Target, the transcriptional regulator SlyA from Fusobacterium: MKCTYRSLMLQNHLSYQKKVYDRLSKNNLSLSIGQPKIFDFLLDCDECMQKDIALGCQIEPASVTSVLLQMEQKGYIFRRNKNGNRRSLYVSLTEVGEKTAKKVREIMEEVEKDALNGISGEEIEELIFLLSKVNENLIK

Starting design, a 63-residue minibinder: SELEFYARLAEFYMDNPAAFYRAVRDAYAKANGGSVNDEEFAHFYIDFLLLVHRKYIKYEDSQ

The predicted pose of the binder on its target:
């Protein structure tokens, strides 16, 4: 069985996602695909435009609209215009949404720590450095 | 073959992940009486992608 860069990157991403969703379920968080990413993004952003969420989370604009509608319906976010401009929707976490987002981030960090178990701090720094170089090569 | 079927699914996913997601969600809904539980589907979708990826690796190794 070949262990190549392309196979490991996709496998690691999917395995990480599986662990995150399993842990979310154990914490009684019923989230759909895409919601954890958006929660994590919104914690670092007091109020941001819907298009910025699509860009920052690397989610197609049509998909972001659908996921945000679901989150709004569940009371996790609210959306508002500035000065009555309906074309510029800004997204904020509700109080419940903020508590949920903090728990989501905590779970994501726990799974990350589990994934890195047995790897030294220096090795983790090197890993991040090398992956950053790969990403720079891919986006240029 | 089964492997070729999953390889075509992997290619679909790589070409257009959003369209793939919608197609799988629609098929899941049909199989479950027309409704979709978001959390149950998220778990199914991730497991399905893991299966598709695993089968695709086997397909590439057999070529």

The site runs along a SlyA helix that presents R6, S7, L10, Q11, L14, Q17, K18, Y21, D22 and S25, and continues into a loop carrying S30, S32 and I33. The binder's third helix lies along this surface, with some support from its second. All structures and binding outcomes here come from computation, not measurement. Swaps always refer to binder residues, and the starting design is the first lead.

## Design 1

What happens when E39D, I46F and L50R enter the starting design?

Result: The predicted effect is strongly negative. No reliable binding arrangement emerges. In the lead, E39 hydrogen-bonds to target S25 and S30, I46 rests among target Q17, K18, Y21 and I33, and L50 covers target L14 and K18. Aspartate may fall short, phenylalanine may crowd its neighbours, and arginine may be repelled by K18.

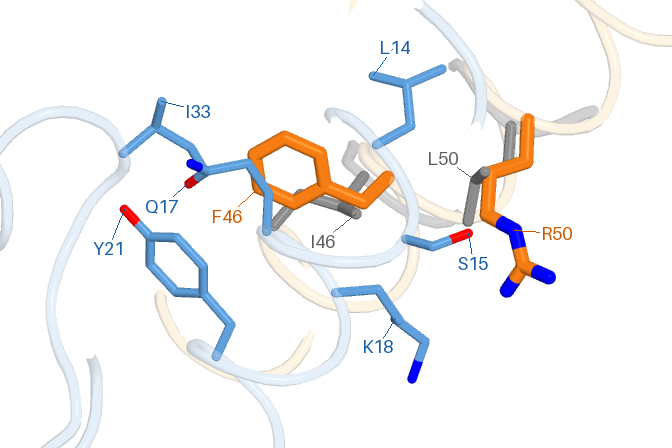
I46F and L50R near target L14, K18 and Y21, with old side chains gray, new ones orange and target residues blue. In every panel, a dashed line is a polar contact in that particular model; the text follows the consensus of the predictions, so the two can differ.

## Design 2

How do Y21E and I57V fare together?

Result: The pair is predicted to strengthen binding and becomes the current lead. Binder E21 meets target I33, as the tyrosine did, while the smaller V57 only grazes target M1 and S7. Binder F41 gains contact with I33, but I46 loses it, and A42 leaves target S32. These exchanges do not clearly explain the gain.

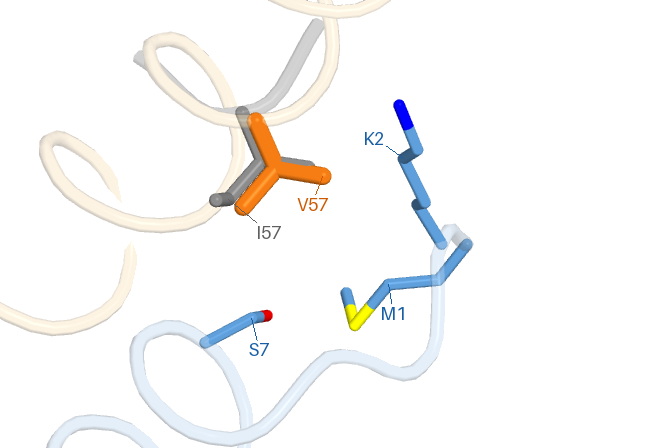
I57V beside target M1, K2 and S7.

## Design 3

What follows from E21M, A42W and L50Y?

Result: Predicted binding weakens sharply, and the model cannot place the binder with confidence. In the lead, E21 touches target I33, A42 fits against target Y21 and I33, and L50 lies on target L14 and K18. Tryptophan in an alanine's space is a plausible source of crowding, though the other swaps may contribute.

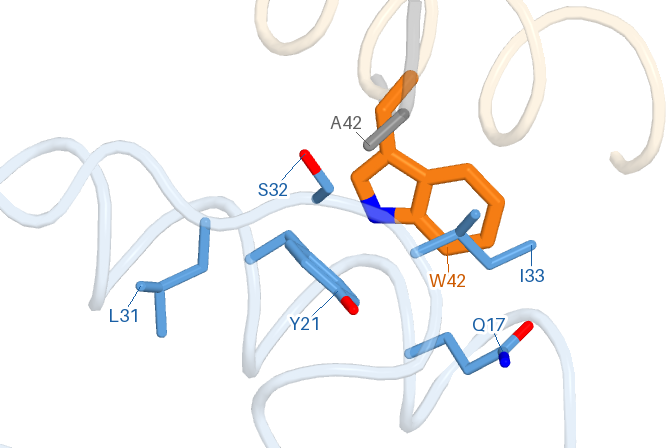
A42W among target Y21, L31, S32 and I33.

## Design 4

What do two shorter side chains, L50A and E60D, do?

Result: Their predicted effect is negative. A50 gives up target L14 and just brushes K18. Binder D60 loses the glutamate's salt bridge to target R6, and E39 loses its hydrogen bonds to target S25 and S30. New contacts from binder Y13, M14 and D38 apparently do not compensate.

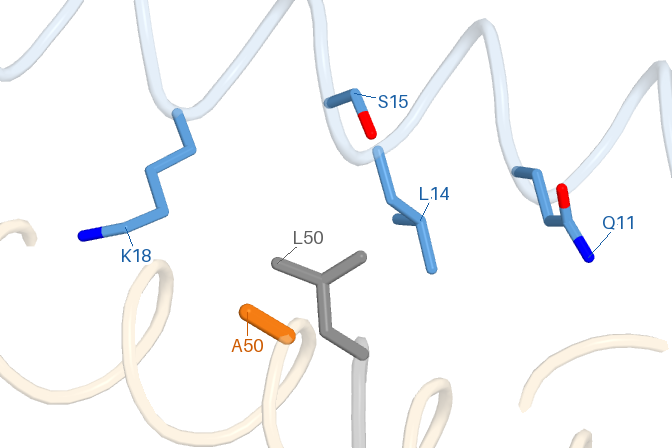
L50A near target L14 and K18.

## Design 5

How does L50A behave alongside H53G and D61K?

Result: This set is predicted to strengthen binding, and all three swaps pass into the current lead. A50 touches target K18, and K61 meets target C3, where the aspartate only skimmed K2. Glycine at 53 gives up the histidine's hydrogen bond to the target S7 backbone and its close fit against S7, L10 and Q11.

The binder shifts. Its first helix brings Y13 against target L10 and L14 and M14 against target R6, while D38 leaves target S32 and E39 loses its bonds to S25 and S30. Removing bulk may allow a better seating, although design 4 shows that L50A does not guarantee a gain.

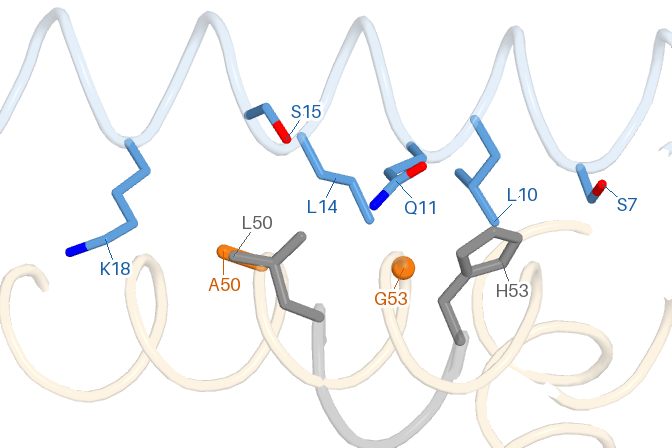
H53G and L50A opposite target Q11, L14 and K18.

## Design 6

What if E21Y and K61D restore two starting residues?

Result: The reversal is predicted to weaken binding. Binder Y21 still touches target I33, but F41 no longer does. D61 trades the contact with target C3 for a faint one with K2, and binder Y56 gains contact with target R6. The result supports keeping E21 and K61 without showing which matters more.

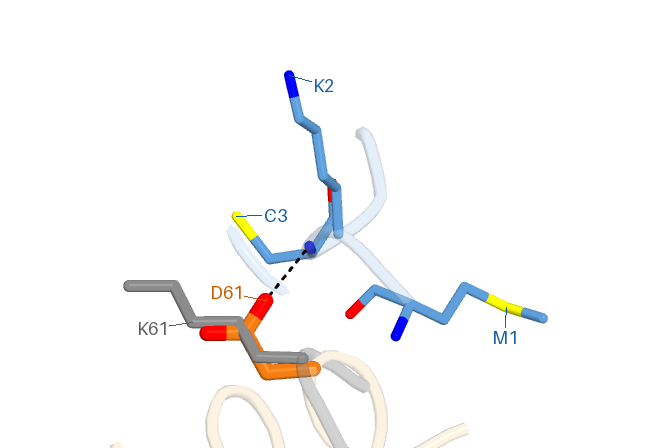
K61D near target M1, K2 and C3.

## Design 7

Where do G53R and E60Q take the current lead?

Result: The predicted effect is negative, and large. R53 reaches target Q11, L14 and S15, hydrogen-bonding to S15. Binder Q60 keeps a hydrogen bond to target S7 but drops the one to T4. Elsewhere, binder F41 leaves target I33, Y56 loses its bond to R6, and V57 leaves S7. The arginine may make its contacts at the cost of the overall fit, or the lost charge at 60 may matter.

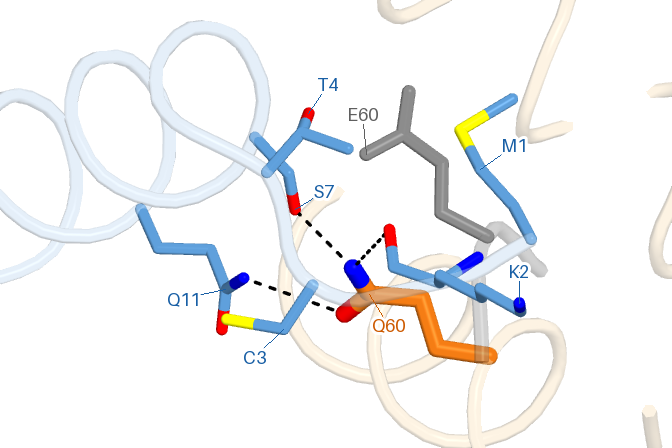
E60Q beside target M1, T4 and S7.

## Design 8

What comes of F41M, L49S and R54F?

Result: A large loss of binding is predicted, with no dependable placement. The lead uses F41 against target I33 and L49 against target L14, while R54 only skims target Q11. Serine is too small and polar to cover a leucine well, so lost hydrophobic contact is a reasonable, unisolated explanation.

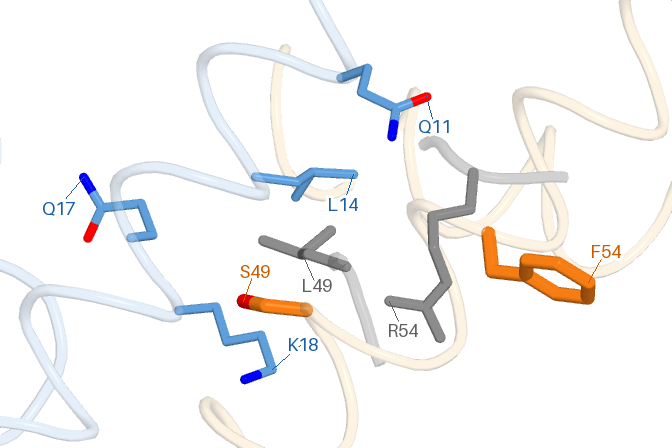
L49S and R54F near target Q11, L14 and Q17.

## Design 9

How does the binder respond to E21L and Y56P?

Result: The swaps are predicted to weaken binding greatly, and the complex is left uncertain. In the lead, E21 touches target I33, while Y56 hydrogen-bonds to target R6 and lies against S7 and L10. Proline removes that ring and lacks the backbone NH that a helix uses for hydrogen bonding, making it the likelier culprit.

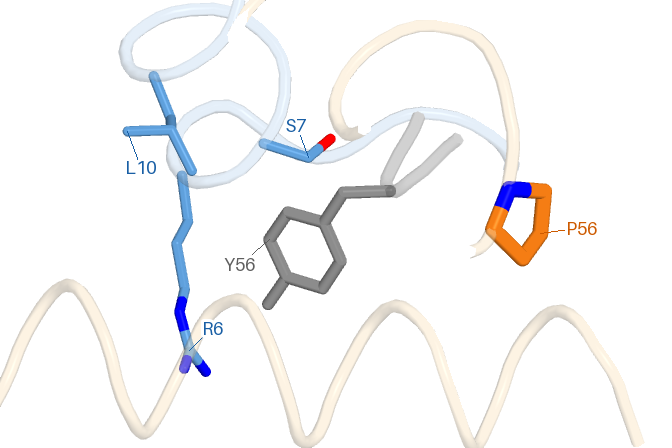
Y56P near target R6, S7 and L10, with the variant laid onto the earlier design's pose.

## Design 10

What is the effect of H43R with E60D?

Result: The predicted effect is positive, and this becomes the current lead. H43 had no stable target contact in the previous lead. R43 forms a salt bridge with target D22, leans on target Y21 and hydrogen-bonds to its backbone, despite the nearby positive charge of K18.

Binder D60 keeps the hydrogen bonds to target T4 and S7, adds one to the T4 backbone and touches C3. The same swap made no such bonds in design 4, before the binder shifted, so its value probably depends on the seating.

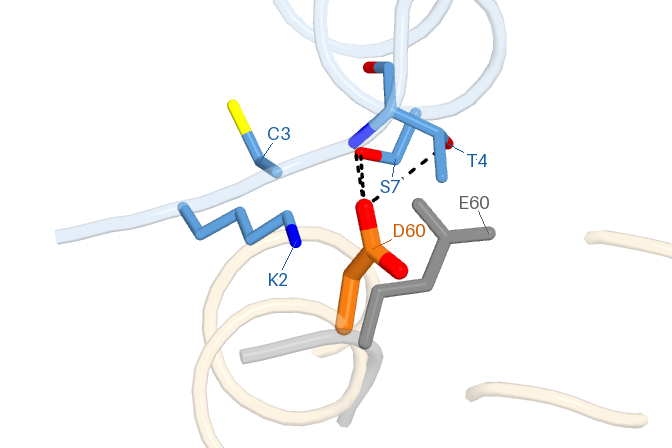
E60D beside target C3, T4 and S7.

## Design 11

What do Y13T, M14Y and A50E bring?

Result: Predicted binding falls steeply, and no trustworthy arrangement is found. In the lead, Y13 covers target L10 and L14, M14 meets target R6 and L10, and A50 sits against target K18. Threonine offers less cover, and tyrosine is less pliable than methionine. Glutamate could in principle pair with K18, but may not fit here.

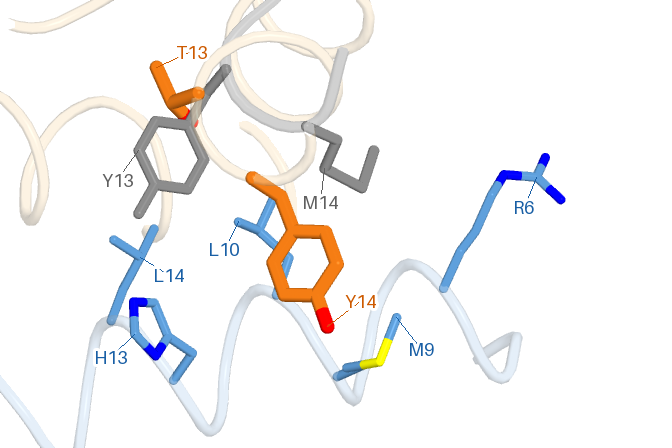
M14Y and Y13T facing target R6, L10 and L14.

## Design 12

How do R43L, I46A and Y56Q compare with the current lead?

Result: Their predicted effect is strongly negative. L43 touches target Y21 and S25 but cannot supply the salt bridge to D22 or the hydrogen bond to the Y21 backbone. A46 loses target Q17. Q56 gives up target R6 and L10 and scarcely reaches S7, and binder D60 loses its bond to the T4 backbone. The interface thins in several places at once.

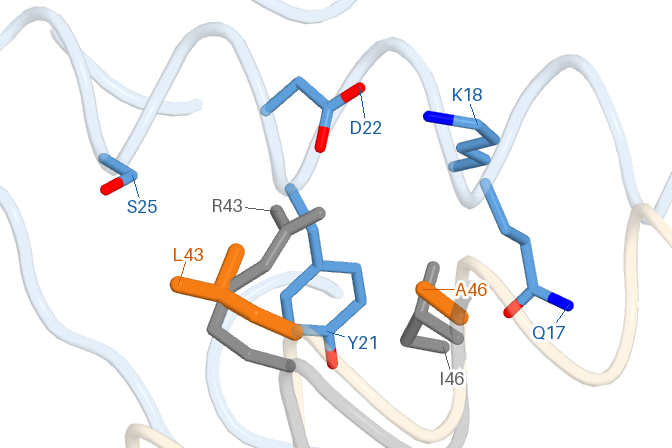
R43L and I46A against target Q17, K18, Y21 and D22.

## Design 13

What changes with E39N and R43P?

Result: Weaker binding is predicted. Neutral N39 retains target S30 but loses L31 and the salt bridge to K74. P43 makes no lasting target contact and may strain the helix. Binder I46 regains target I33, which apparently does not offset the loss of two salt bridges.

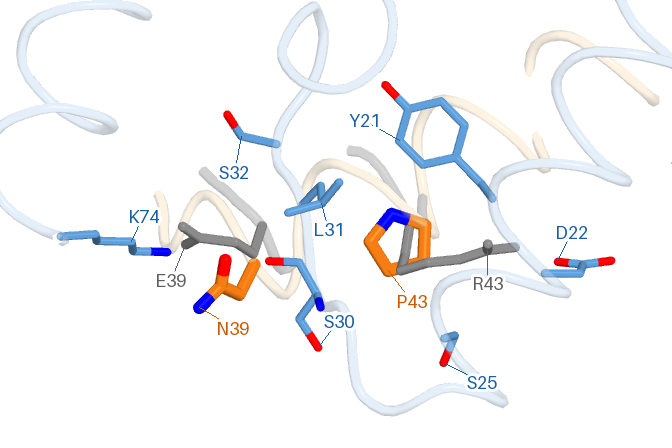
E39N and R43P near target Y21, D22, S30 and K74.

## Design 14

What do N37D and D38E do at the start of the third helix?

Result: The predicted effect is about neutral, so the current lead stays. Binder position 37, in a loop, has no consistent target contact either way. E38 still touches target Q70 but loses the hydrogen bond, while the backbone of binder R54 gains one to target Q11. This edge of the interface seems tolerant of modest changes.

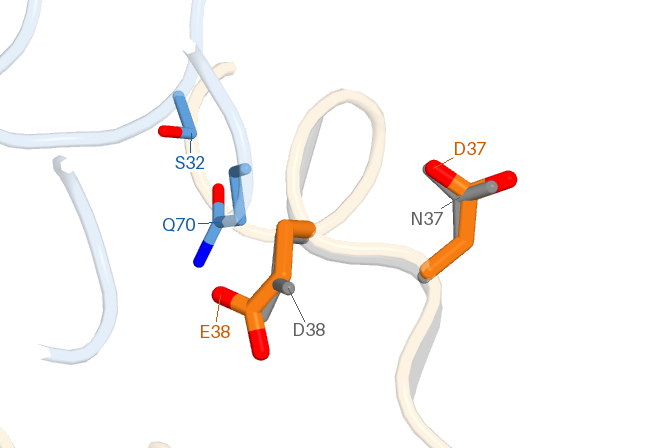
D38E and N37D with target S32 and Q70.

## Design 15

What happens when Y56P is paired with A42K?

Result: The pair is predicted to weaken binding severely, with no convincing placement. In the lead, A42 nestles against target S32 and I33, where a long, charged lysine may lack room. Proline again removes the tyrosine that meets target R6, S7 and L10. Either swap could be enough.

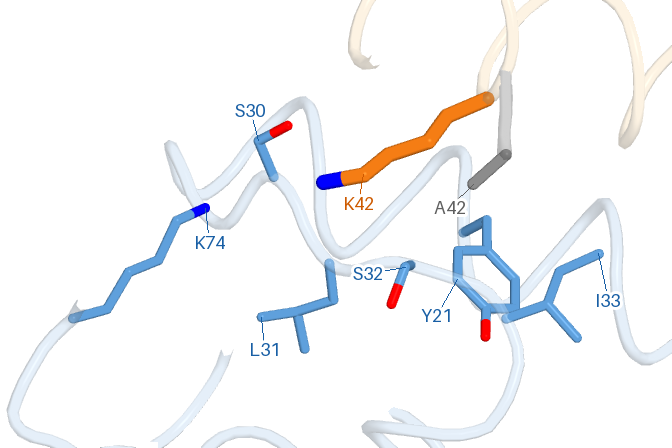
A42K near target S32, I33 and K74.

## Design 16

How do E21R, F41L and R54H perform?

Result: The predicted effect is heavily negative. Binder R21 still touches target I33, and H54, like the arginine, only grazes target Q11. L41 loses the phenylalanine's contact with I33, while binder R43 adds a hydrogen bond to target S25. Reduced cover of I33 may contribute, but these small contact changes hardly account for so large a drop.

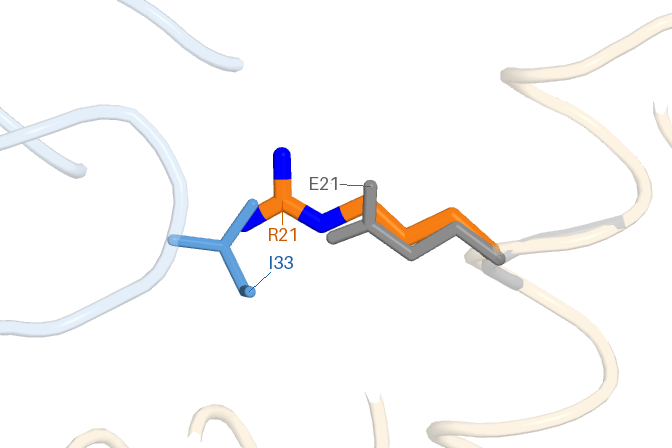
E21R beside target I33.

## Design 17

What does E21R do in the company of L49E?

Result: Binding is predicted to be much weaker. E49 hydrogen-bonds to target Q17 but places a charge against hydrophobic L14. Binder R21 and F41 both lose target I33, though I46 gains it. Binder A18 and R22 also part from target E60, breaking the salt bridge made by R22. Both swaps are suspects, and neither is tested alone.

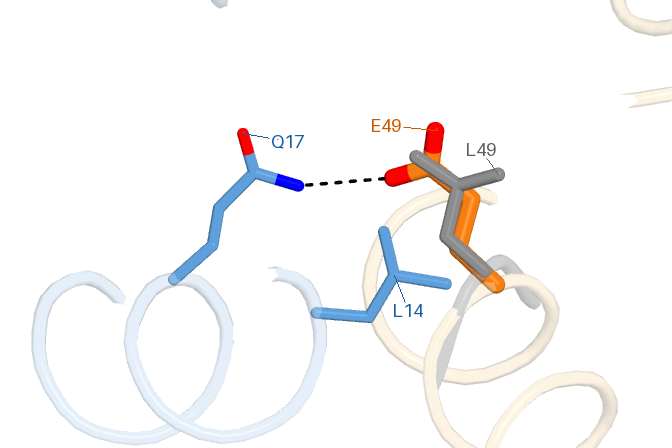
L49E against target L14 and Q17.

## The overall best

Design 10 is the best of the run: SELEFYARLAEFYMDNPAAFERAVRDAYAKANGGSVNDEEFARFYIDFLALVGRKYVKYDKSQ

It carries Y21E, H43R, L50A, H53G, I57V, E60D and D61K. It is predicted to bind far better than the starting design, and its modelled interface is confident.

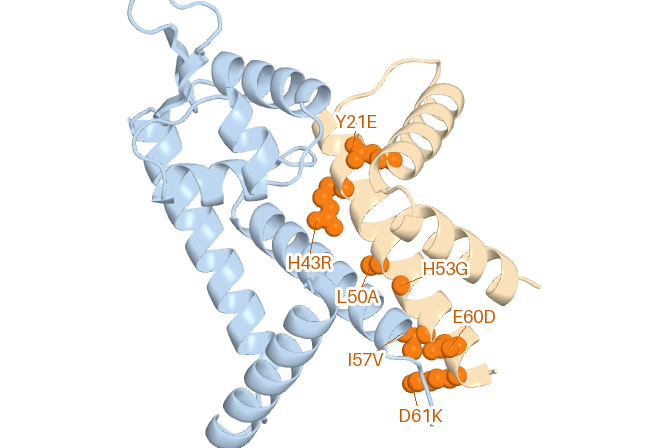
The final complex, with the target pale blue, the binder pale orange and side chains that differ from the start as orange spheres.

## What this target wants

Because swaps always come in groups, these preferences are inferences. The predictions favor hydrophobic cover for two patches: binder Y13, M14, L49 and Y56 over target L10 and L14, and binder F41, A42 and Y45 around target I33. Between them, binder I46 fits against target Q17, K18 and Y21.

They also favor well-placed charges. Binder R43 pairs with target D22, E39 with K74, D47 with K18, and R22 with E60. At the far end of the third helix, binder D60 hydrogen-bonds to target T4 and S7, and K61 touches C3. Glutamate appears at binder position 21 in every improved design, though its contacts do not reveal why.

Finally, the predictions favor small side chains at binder positions 42, 50 and 53. They disfavor designs that add bulk there, put proline in the third helix, make 49 polar, remove the aromatic ring at 41 or 56, or place arginine at 21.